Student: How does a nanobody grip a site made largely of aromatic and aliphatic side chains while also satisfying its polar groups? The target is a SnoaL-like polyketide cyclase from Actinomycetes.

Target: MDLASRFATVNAAWTGQDWDAWRATCAPGYTFRPLPGWELDVPQTLAWSRAVFAAYPDYRETVHHLHVTDDTVVAEVAGTATHTGPFELPGQPALPPTGRTLRHEYAKVLVFDDAGLVTHDRQYLDLSAFLG

Starting nanobody: QVQLQESGGGLVQPGGSLRLSCAASGSIFKWGLMGWYRQTPGNQRELVATIWSGGYAYYADSLKGRFTISRENAENTVYLQMNSLKPEDTAIYYCKYLIILMMFITDQYWGQGTQVTVSS

Co-folded model of the target and the binder:
């Protein structure tokens, strides 16, 4: 199977906010690890994704490098956004919009099953901006 | 809004130990990174250590082994245990709190700093 094509479908659905299409790319038991120490299932990832795009409706990203193995895709990504909406999740203080333009670079790691559905979705952030 | 209060600085002899603490209050966000930076006269602030809410810690290479960062999430407090202190560790130590929305750093907060002086 062509995992580069599969990744493109997943990423286009998510960045395009086509949540039905995005959900259809997820395997049973899909997990998402956006940051160390926490793990989300499909409903939690969807709620979080909707909150992100409500806060950053202009989010866009560019894939700089794509590395494909038998069952795994690693994408090196750069994204930009402006914080123009509130960020709201249950159980958290609301974060009012700051108006700031944000830029980030990170790696996405997606593991696919034999049917071409995503089983594990992980992110790795470049912390050098925090260290500088 | 988040407020940070450092404590535990002071004067100590070379080879001694100090434990700094930083308590965060206000609108604490679950997915935050806390850490310590230090600043010597004539220099920019430099990273000492950071710790995620999940407990993962990172250290500046030169300080690993002598300094230990820890975090008490129930009290929104981070600690820096500083052992085997040297005169070159003399600096103002600042607590920092970062709110990270996924892959974006959206807000950052600094404490007012606490002075650590290592001298005879």
């Amino acid at each position: 199977m062509d995992l580069a094509s599969r990744f493109a479908t997943v990423n286009a659905a998510w960045t395009g906010q086509d949540w039905d299409a995005w959900r259809a790319t997820c395997a049973p038991g899909y997990t998402f690890r956006p940051l160390p120490g926490w793990e989300l299932d499909v409903p939690q990832t969807l709620a979080w994704s909707r909150a992100v795009f409500a806060a950053y409706p202009d989010y866009r990203e560019t894939v700089h490098h794509l590395h494909v193995t038998d069952d795994t895709v690693v994408a090196e990504v750069a994204g930009t956004a402006t914080h123009t909406g509130p960020f709201e999740l249950p159980g958290q203080p609301a974060l009012p919009p700051t108006g700031r333009t944000l830029r980030h670079e990170y790696a996405k790691v997606l593991v696919f099953d034999d049917a071409g559905l995503v089983t594990h979705d992980r992110q790795y952030l470049d912390l050098s901006a925090f260290l500088g | 809004q988040v407020q940070l209060q450092e404590s535990g600085g002071g004067l100590v002899q070379p080879g001694g130990s100090l434990r700094l603490s930083c308590a965060a209050s206000g609108s604490i966000f679950k997915w935050g990174l806390m850490g310590w930076y230090r600043q010597t006269p004539g220099n920019q602030r430099e990273l000492v250590a950071t710790i995620w809410s999940g407990g993962y810690a990172y250290y500046a290479d030169s300080l690993k082994g002598r300094f230990t960062i820890s975090r008490e999430n129930a009290e929104n407090t981070v600690y820096l245990q500083m052992n085997s202190l040297k005169p070159e560790d003399t600096a103002i130590y600042y607590c920092k709190y970062l709110i990270i929305l996924m892959m974006f750093i959206t807000d950052q907060y600094w404490g007012q700093g606490t002075q650590v002086t290592v001298s005879s």

Tutor: It must match both shape and chemistry. All structures and binding changes here are computed, not measured. Numbering is sequential along each chain, and residues are the binder's unless marked as the target's.

Student: Tyr56 in CDR2 touches target Pro36, and Leu98 in CDR3 touches target Phe130. Would Y56R+L98V make the binder better?

Tutor: Probably not; it looks unchanged. Both contacts fade, but new ones elsewhere with target Phe130 and Leu131 may compensate. The start remains the running best.

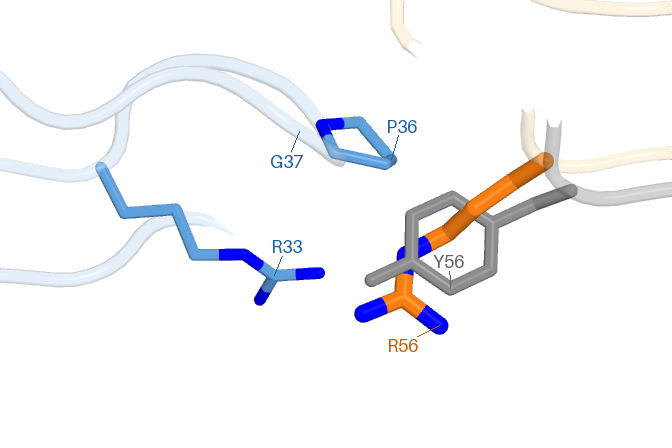
Y56R near target Pro36, with the old side chain gray, the new orange and target residues blue. Each close-up shows one of several predicted models, with close polar atoms joined by dashes; the text follows the consensus of the predictions, so the two can differ.

Student: Gly54 in CDR2 has no lasting contact. Is G54S harmful or helpful to the complex?

Tutor: Helpful, by prediction, and it becomes the running best. Serine hydrogen-bonds to target Pro36's backbone and rests against target Gly37 and Trp38, probably anchoring CDR2 to that loop.

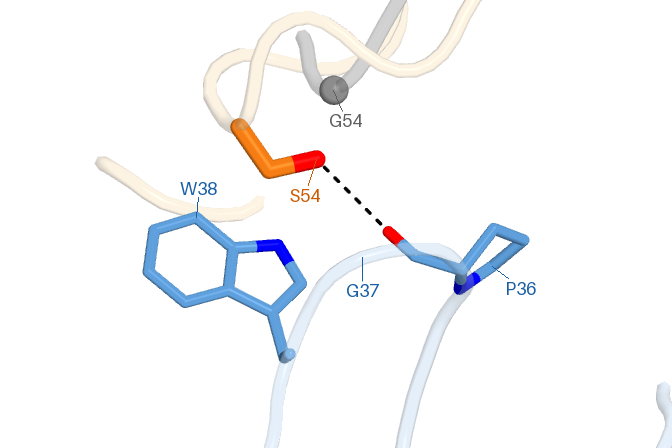
G54S beside target Pro36, Gly37 and Trp38.

Student: In CDR1, Phe29 touches target Ala94 and Leu95, and Leu33 touches target Phe130. How does F29I+L33P compare with the running best in affinity?

Tutor: It is predicted to fall short, with no reliable placement on the target. Proline may distort the backbone, though either substitution could be responsible.

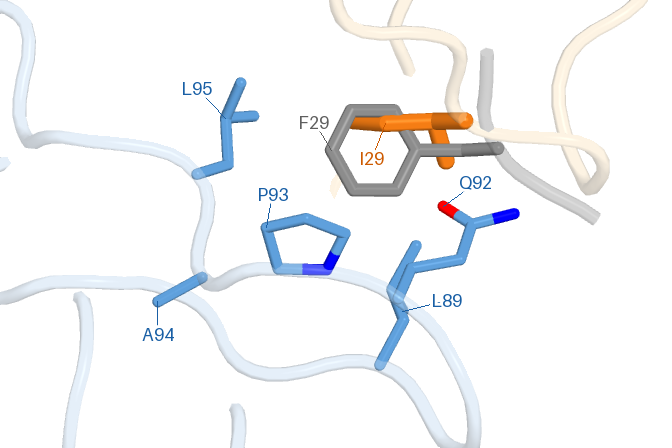
F29I near target Ala94 and Leu95.

Student: L33D alone, at that same contact with target Phe130, would impair recognition. True?

Tutor: True, and severely, in the prediction. No dependable structure emerges, but a carboxylate probably suits this nonpolar spot poorly.

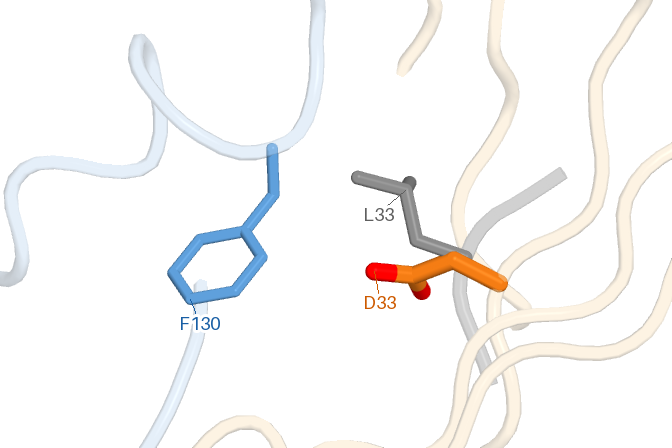
L33D near target Phe130.

Student: Asp107 in CDR3 forms a salt bridge with target Arg100. Does L33G+D107N, which also removes that leucine, weaken or strengthen binding?

Tutor: It weakens predicted binding. The arrangement is uncertain; losing the nonpolar contact, the charge pair or both could explain it.

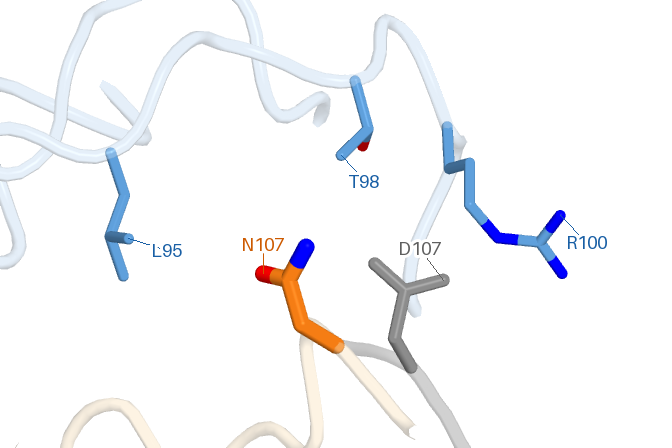
D107N near target Arg100.

Student: Ile105 in CDR3 lies against target Leu127. Characterise the effect of I105L.

Tutor: Neutral: modelled binding is essentially unaltered. Leucine meets target Phe130 instead, apparently trading one hydrophobic contact for another.

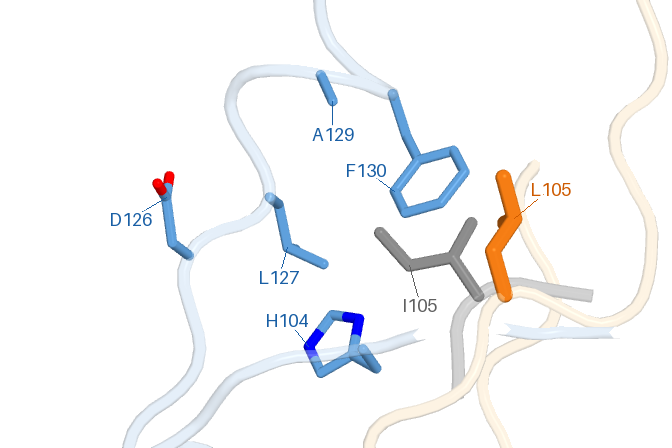
I105L near target Leu127 and Phe130.

Student: Trp52 in CDR2 covers target Leu35 and Pro36, while Lys96 in CDR3 hydrogen-bonds to target Phe130's backbone. Would W52V+K96W improve the binder?

Tutor: Probably not; it looks worse, and its contacts are unresolved. Valine offers less surface, and tryptophan may be unable to replace lysine's bond.

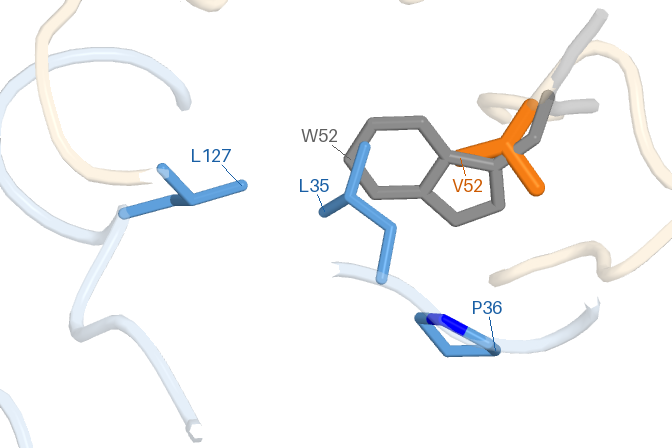
W52V near target Leu35 and Pro36.

Student: Lys30 in CDR1 touches target Trp38 and Gln92. Phe104 in CDR3 nestles among target Tyr56, Tyr59, Ala81, Leu102 and His104. Is K30S+F104G harmful or helpful?

Tutor: Neither; the prediction is roughly neutral. Glycine makes little contact, but Ser30 adds a hydrogen bond to target Gln92 and Met103 reaches both target tyrosines, perhaps compensating.

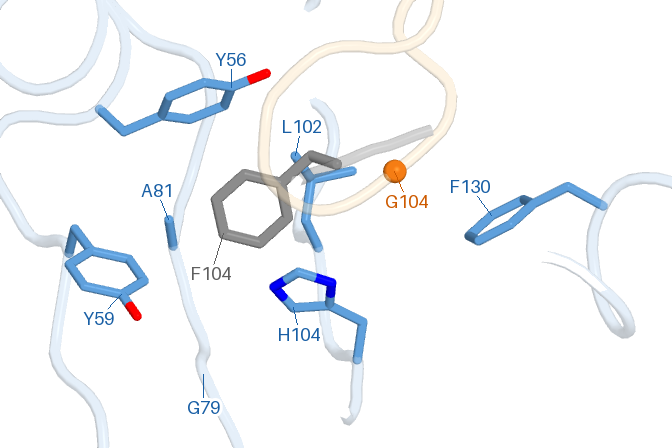
F104G among target Tyr56, Tyr59 and His104.

Student: Ser54 bonds to target Pro36, and Ile100 in CDR3 touches target Leu35. How does S54D+I100K compare in affinity?

Tutor: It is expected to fall far short of the running best. There is no trustworthy structure, but both charges would plausibly be costly to bury here.

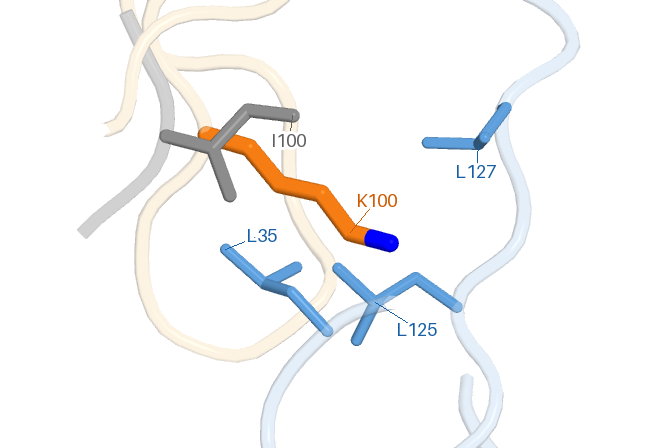
I100K overlaid on the earlier design's pose, near target Leu35, Leu125 and Leu127.

Student: Tyr56 touches target Pro36, and Ile105 touches target Leu127. Y56I+I105H would impair recognition. True?

Tutor: Not true; predicted recognition stays steady. Ile56 keeps the proline contact while His105 only grazes target Leu102, suggesting that both positions tolerate some variety.

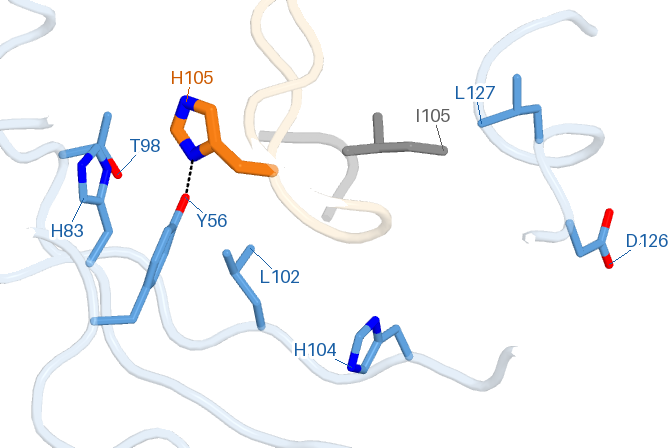
I105H near target Leu102 and Leu127.

Student: Met103 in CDR3 touches target Tyr106, and its backbone bonds to target His104. Does Y56N+M103Y, again changing target Pro36's neighbour, weaken or strengthen binding?

Tutor: Neither; computed binding is steady. Asn56 still meets the proline. Tyr103 contacts target His104, Tyr106, Gln123 and Leu125, but losses at Ser54 and Met102 may offset that.

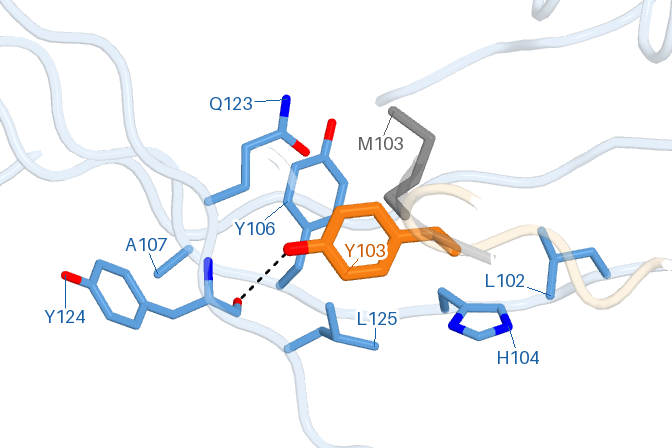
M103Y among target His104, Tyr106, Gln123 and Leu125.

Student: Characterise W52A+D107W, which replaces the ring on target Leu35 and Pro36 and the charge paired with target Arg100.

Tutor: Unfavourable: predicted binding suffers. With the geometry uncertain, either loss could be the cause.

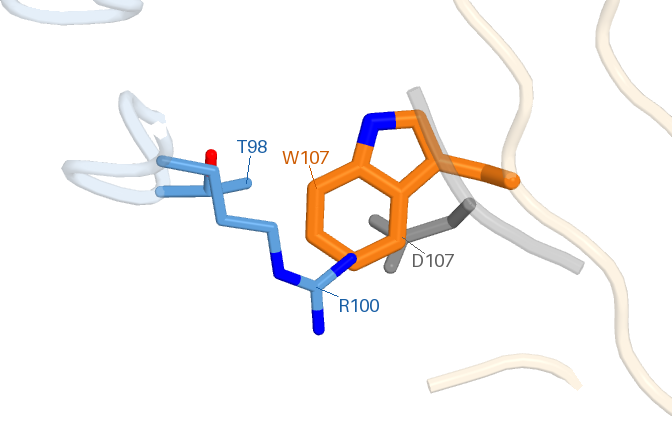
D107W overlaid on the earlier design's pose, near target Thr98 and Arg100.

Student: Phe29 touches target Ala94 and Leu95; Leu101 in CDR3 touches target Tyr56, Phe87 and Leu95. Would F29Y+L101I make the binder better?

Tutor: Probably, yes, and this design becomes the running best. Both new residues meet target Phe87, Ile101 keeps target Tyr56, and the backbone bond to target His104 passes from Met103 to Met102. The loops may fit better, though neither substitution can be credited alone.

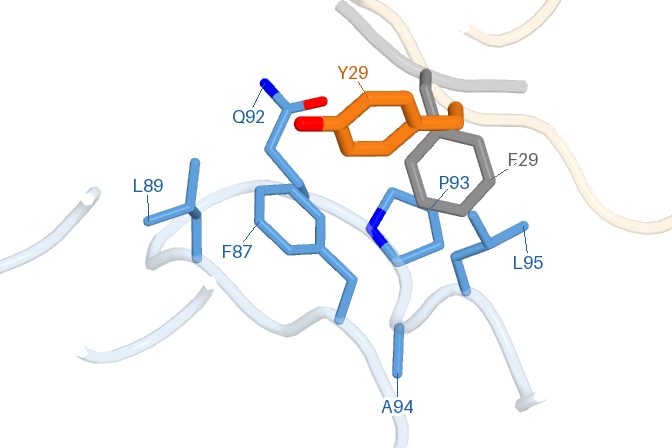
F29Y near target Phe87, Ala94 and Leu95.

Student: In CDR3, Ile99 touches target Leu95, and Ile105 now touches target Leu127 and Phe130. Is I99M+I105A harmful or helpful?

Tutor: Helpful in the model, so both carry forward. Met99 has no stable contact, and Ala105 keeps only target Phe130. The gain may be indirect: Leu98 reaches target Leu127 and Phe130, and Ile101's backbone bonds to target Tyr56.

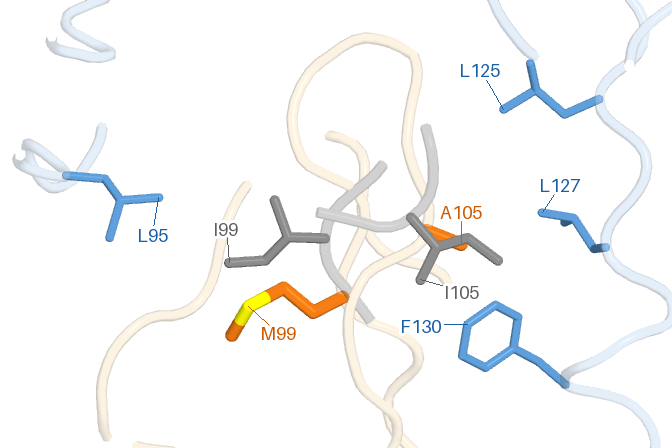
I99M+I105A near target Leu95, Leu127 and Phe130.

Student: Ser54 and Tyr56 both engage target Pro36. How does S54Y+Y56F compare with the running best?

Tutor: Its predicted affinity falls far short. Tyr54 touches the proline without serine's hydrogen bond, Phe56 disengages, and Lys30 loses target Gln92. Since position 56 tolerates other substitutions, bulk at 54 is the likelier cause.

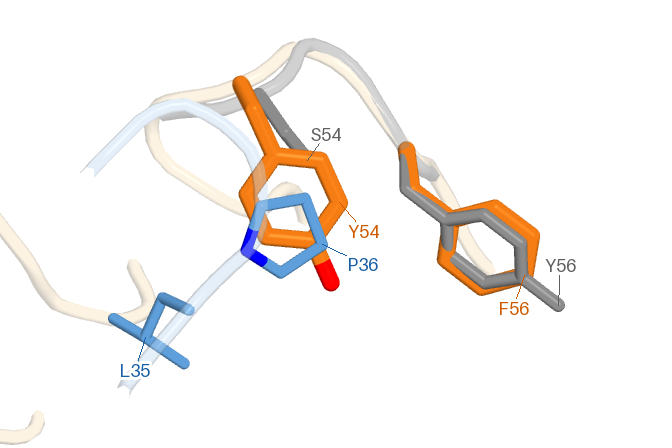
S54Y+Y56F near target Leu35 and Pro36, with the old binder overlaid on the new pose.

Student: Ile101 engages target Tyr56, Phe87 and Leu95, while Phe104 fills its pocket by target Tyr59 and His104. I101R+F104S would impair recognition. True?

Tutor: True; predicted recognition suffers greatly, and no reliable complex emerges. An earlier design tolerates losing Phe104's ring, so I suspect arginine's charge among nonpolar neighbours, though it is not tested alone.

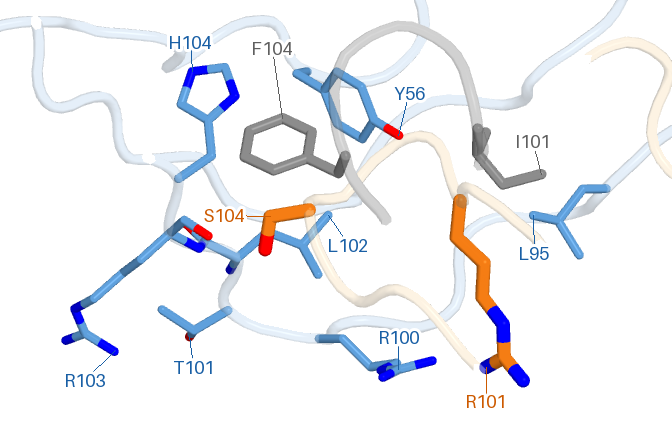
I101R+F104S overlaid on the earlier design's pose, near target Tyr56, Leu95 and His104.

Student: Ser27 in CDR1 grazes target Pro93, and Asp107 pairs with target Arg100. Does S27E+D107Q weaken or strengthen binding?

Tutor: It weakens modelled binding. Glu27 only brushes target Leu95, and Gln107 scarcely reaches the arginine. The lost salt bridge is a plausible cause, consistent with every design that replaces Asp107.

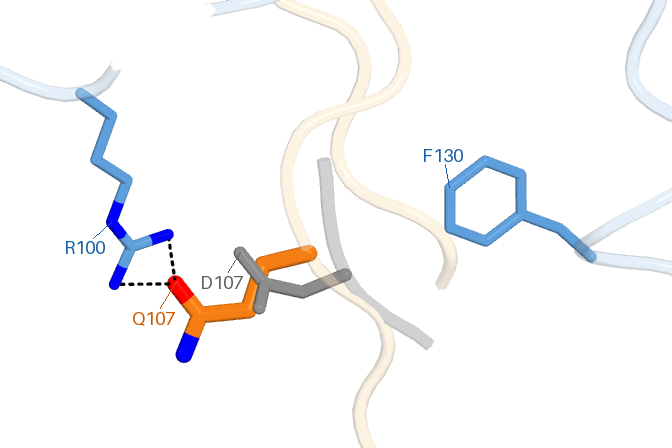
D107Q near target Arg100 and Phe130.

Student: Met102 in CDR3 contacts target Trp48, Ala51, Val52, Phe87 and Leu89; Ala105 touches target Phe130. Characterise M102G+A105I.

Tutor: Favourable: predicted binding improves, giving a new running best. Gly102's backbone bonds to target Gln123, and the restored Ile105 meets target His104, Leu127 and Phe130. Glycine may let the loop settle differently, but the two contributions cannot be separated.

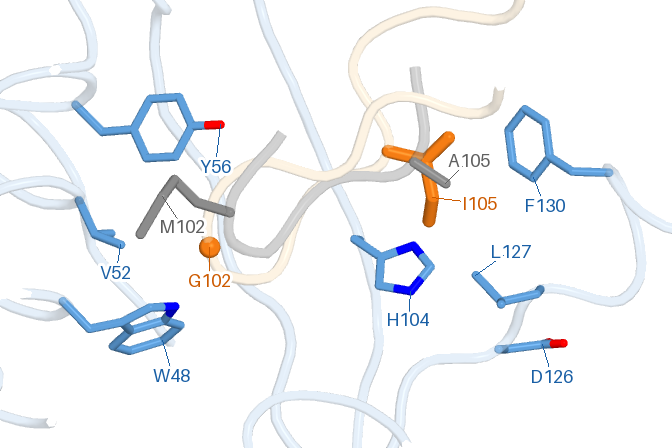
M102G+A105I near target Trp48, Val52, Leu127 and Phe130.

Student: Which design is best overall?

Tutor: That one, carrying F29Y+G54S+I99M+L101I+M102G. Its interface is confidently modelled, and it is predicted to bind far better than the start.

Final sequence: QVQLQESGGGLVQPGGSLRLSCAASGSIYKWGLMGWYRQTPGNQRELVATIWSSGYAYYADSLKGRFTISRENAENTVYLQMNSLKPEDTAIYYCKYLMIIGMFITDQYWGQGTQVTVSS

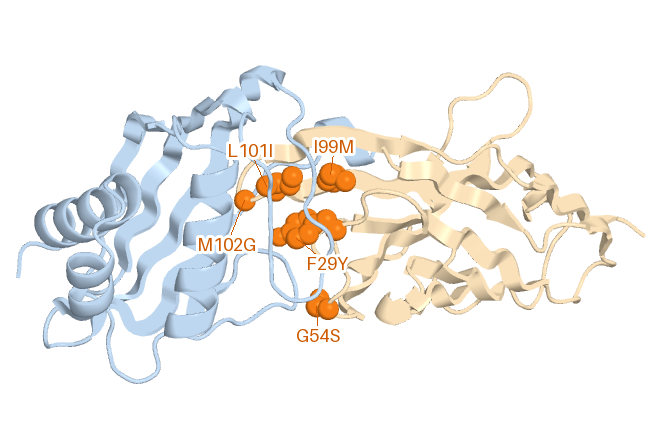
The final complex, with the target pale blue, the binder pale orange and side chains differing from the start as orange spheres.

Student: What does this target want from a binder?

Tutor: The predictions favour a hydrophobic CDR3: Ile101 against target Phe87, Met103 and Phe104 by target Tyr56 and Tyr59, and Ile105 on target Phe130, with flexible glycine at 102. Aromatic Tyr29, Trp31 and Trp52 cover the target's loops. Polar anchors complete the fit, notably small Ser54 at target Pro36's backbone and acidic Asp107 opposite target Arg100. Only Ser54's benefit is isolated, and positions 56 and 105 accept some variety.

They disfavour aspartate in place of Leu33. On the weaker evidence of paired substitutions, they also disfavour charge at 54, 100 or 101, bulk at 54, shrinking Trp52 and giving up Asp107's salt bridge.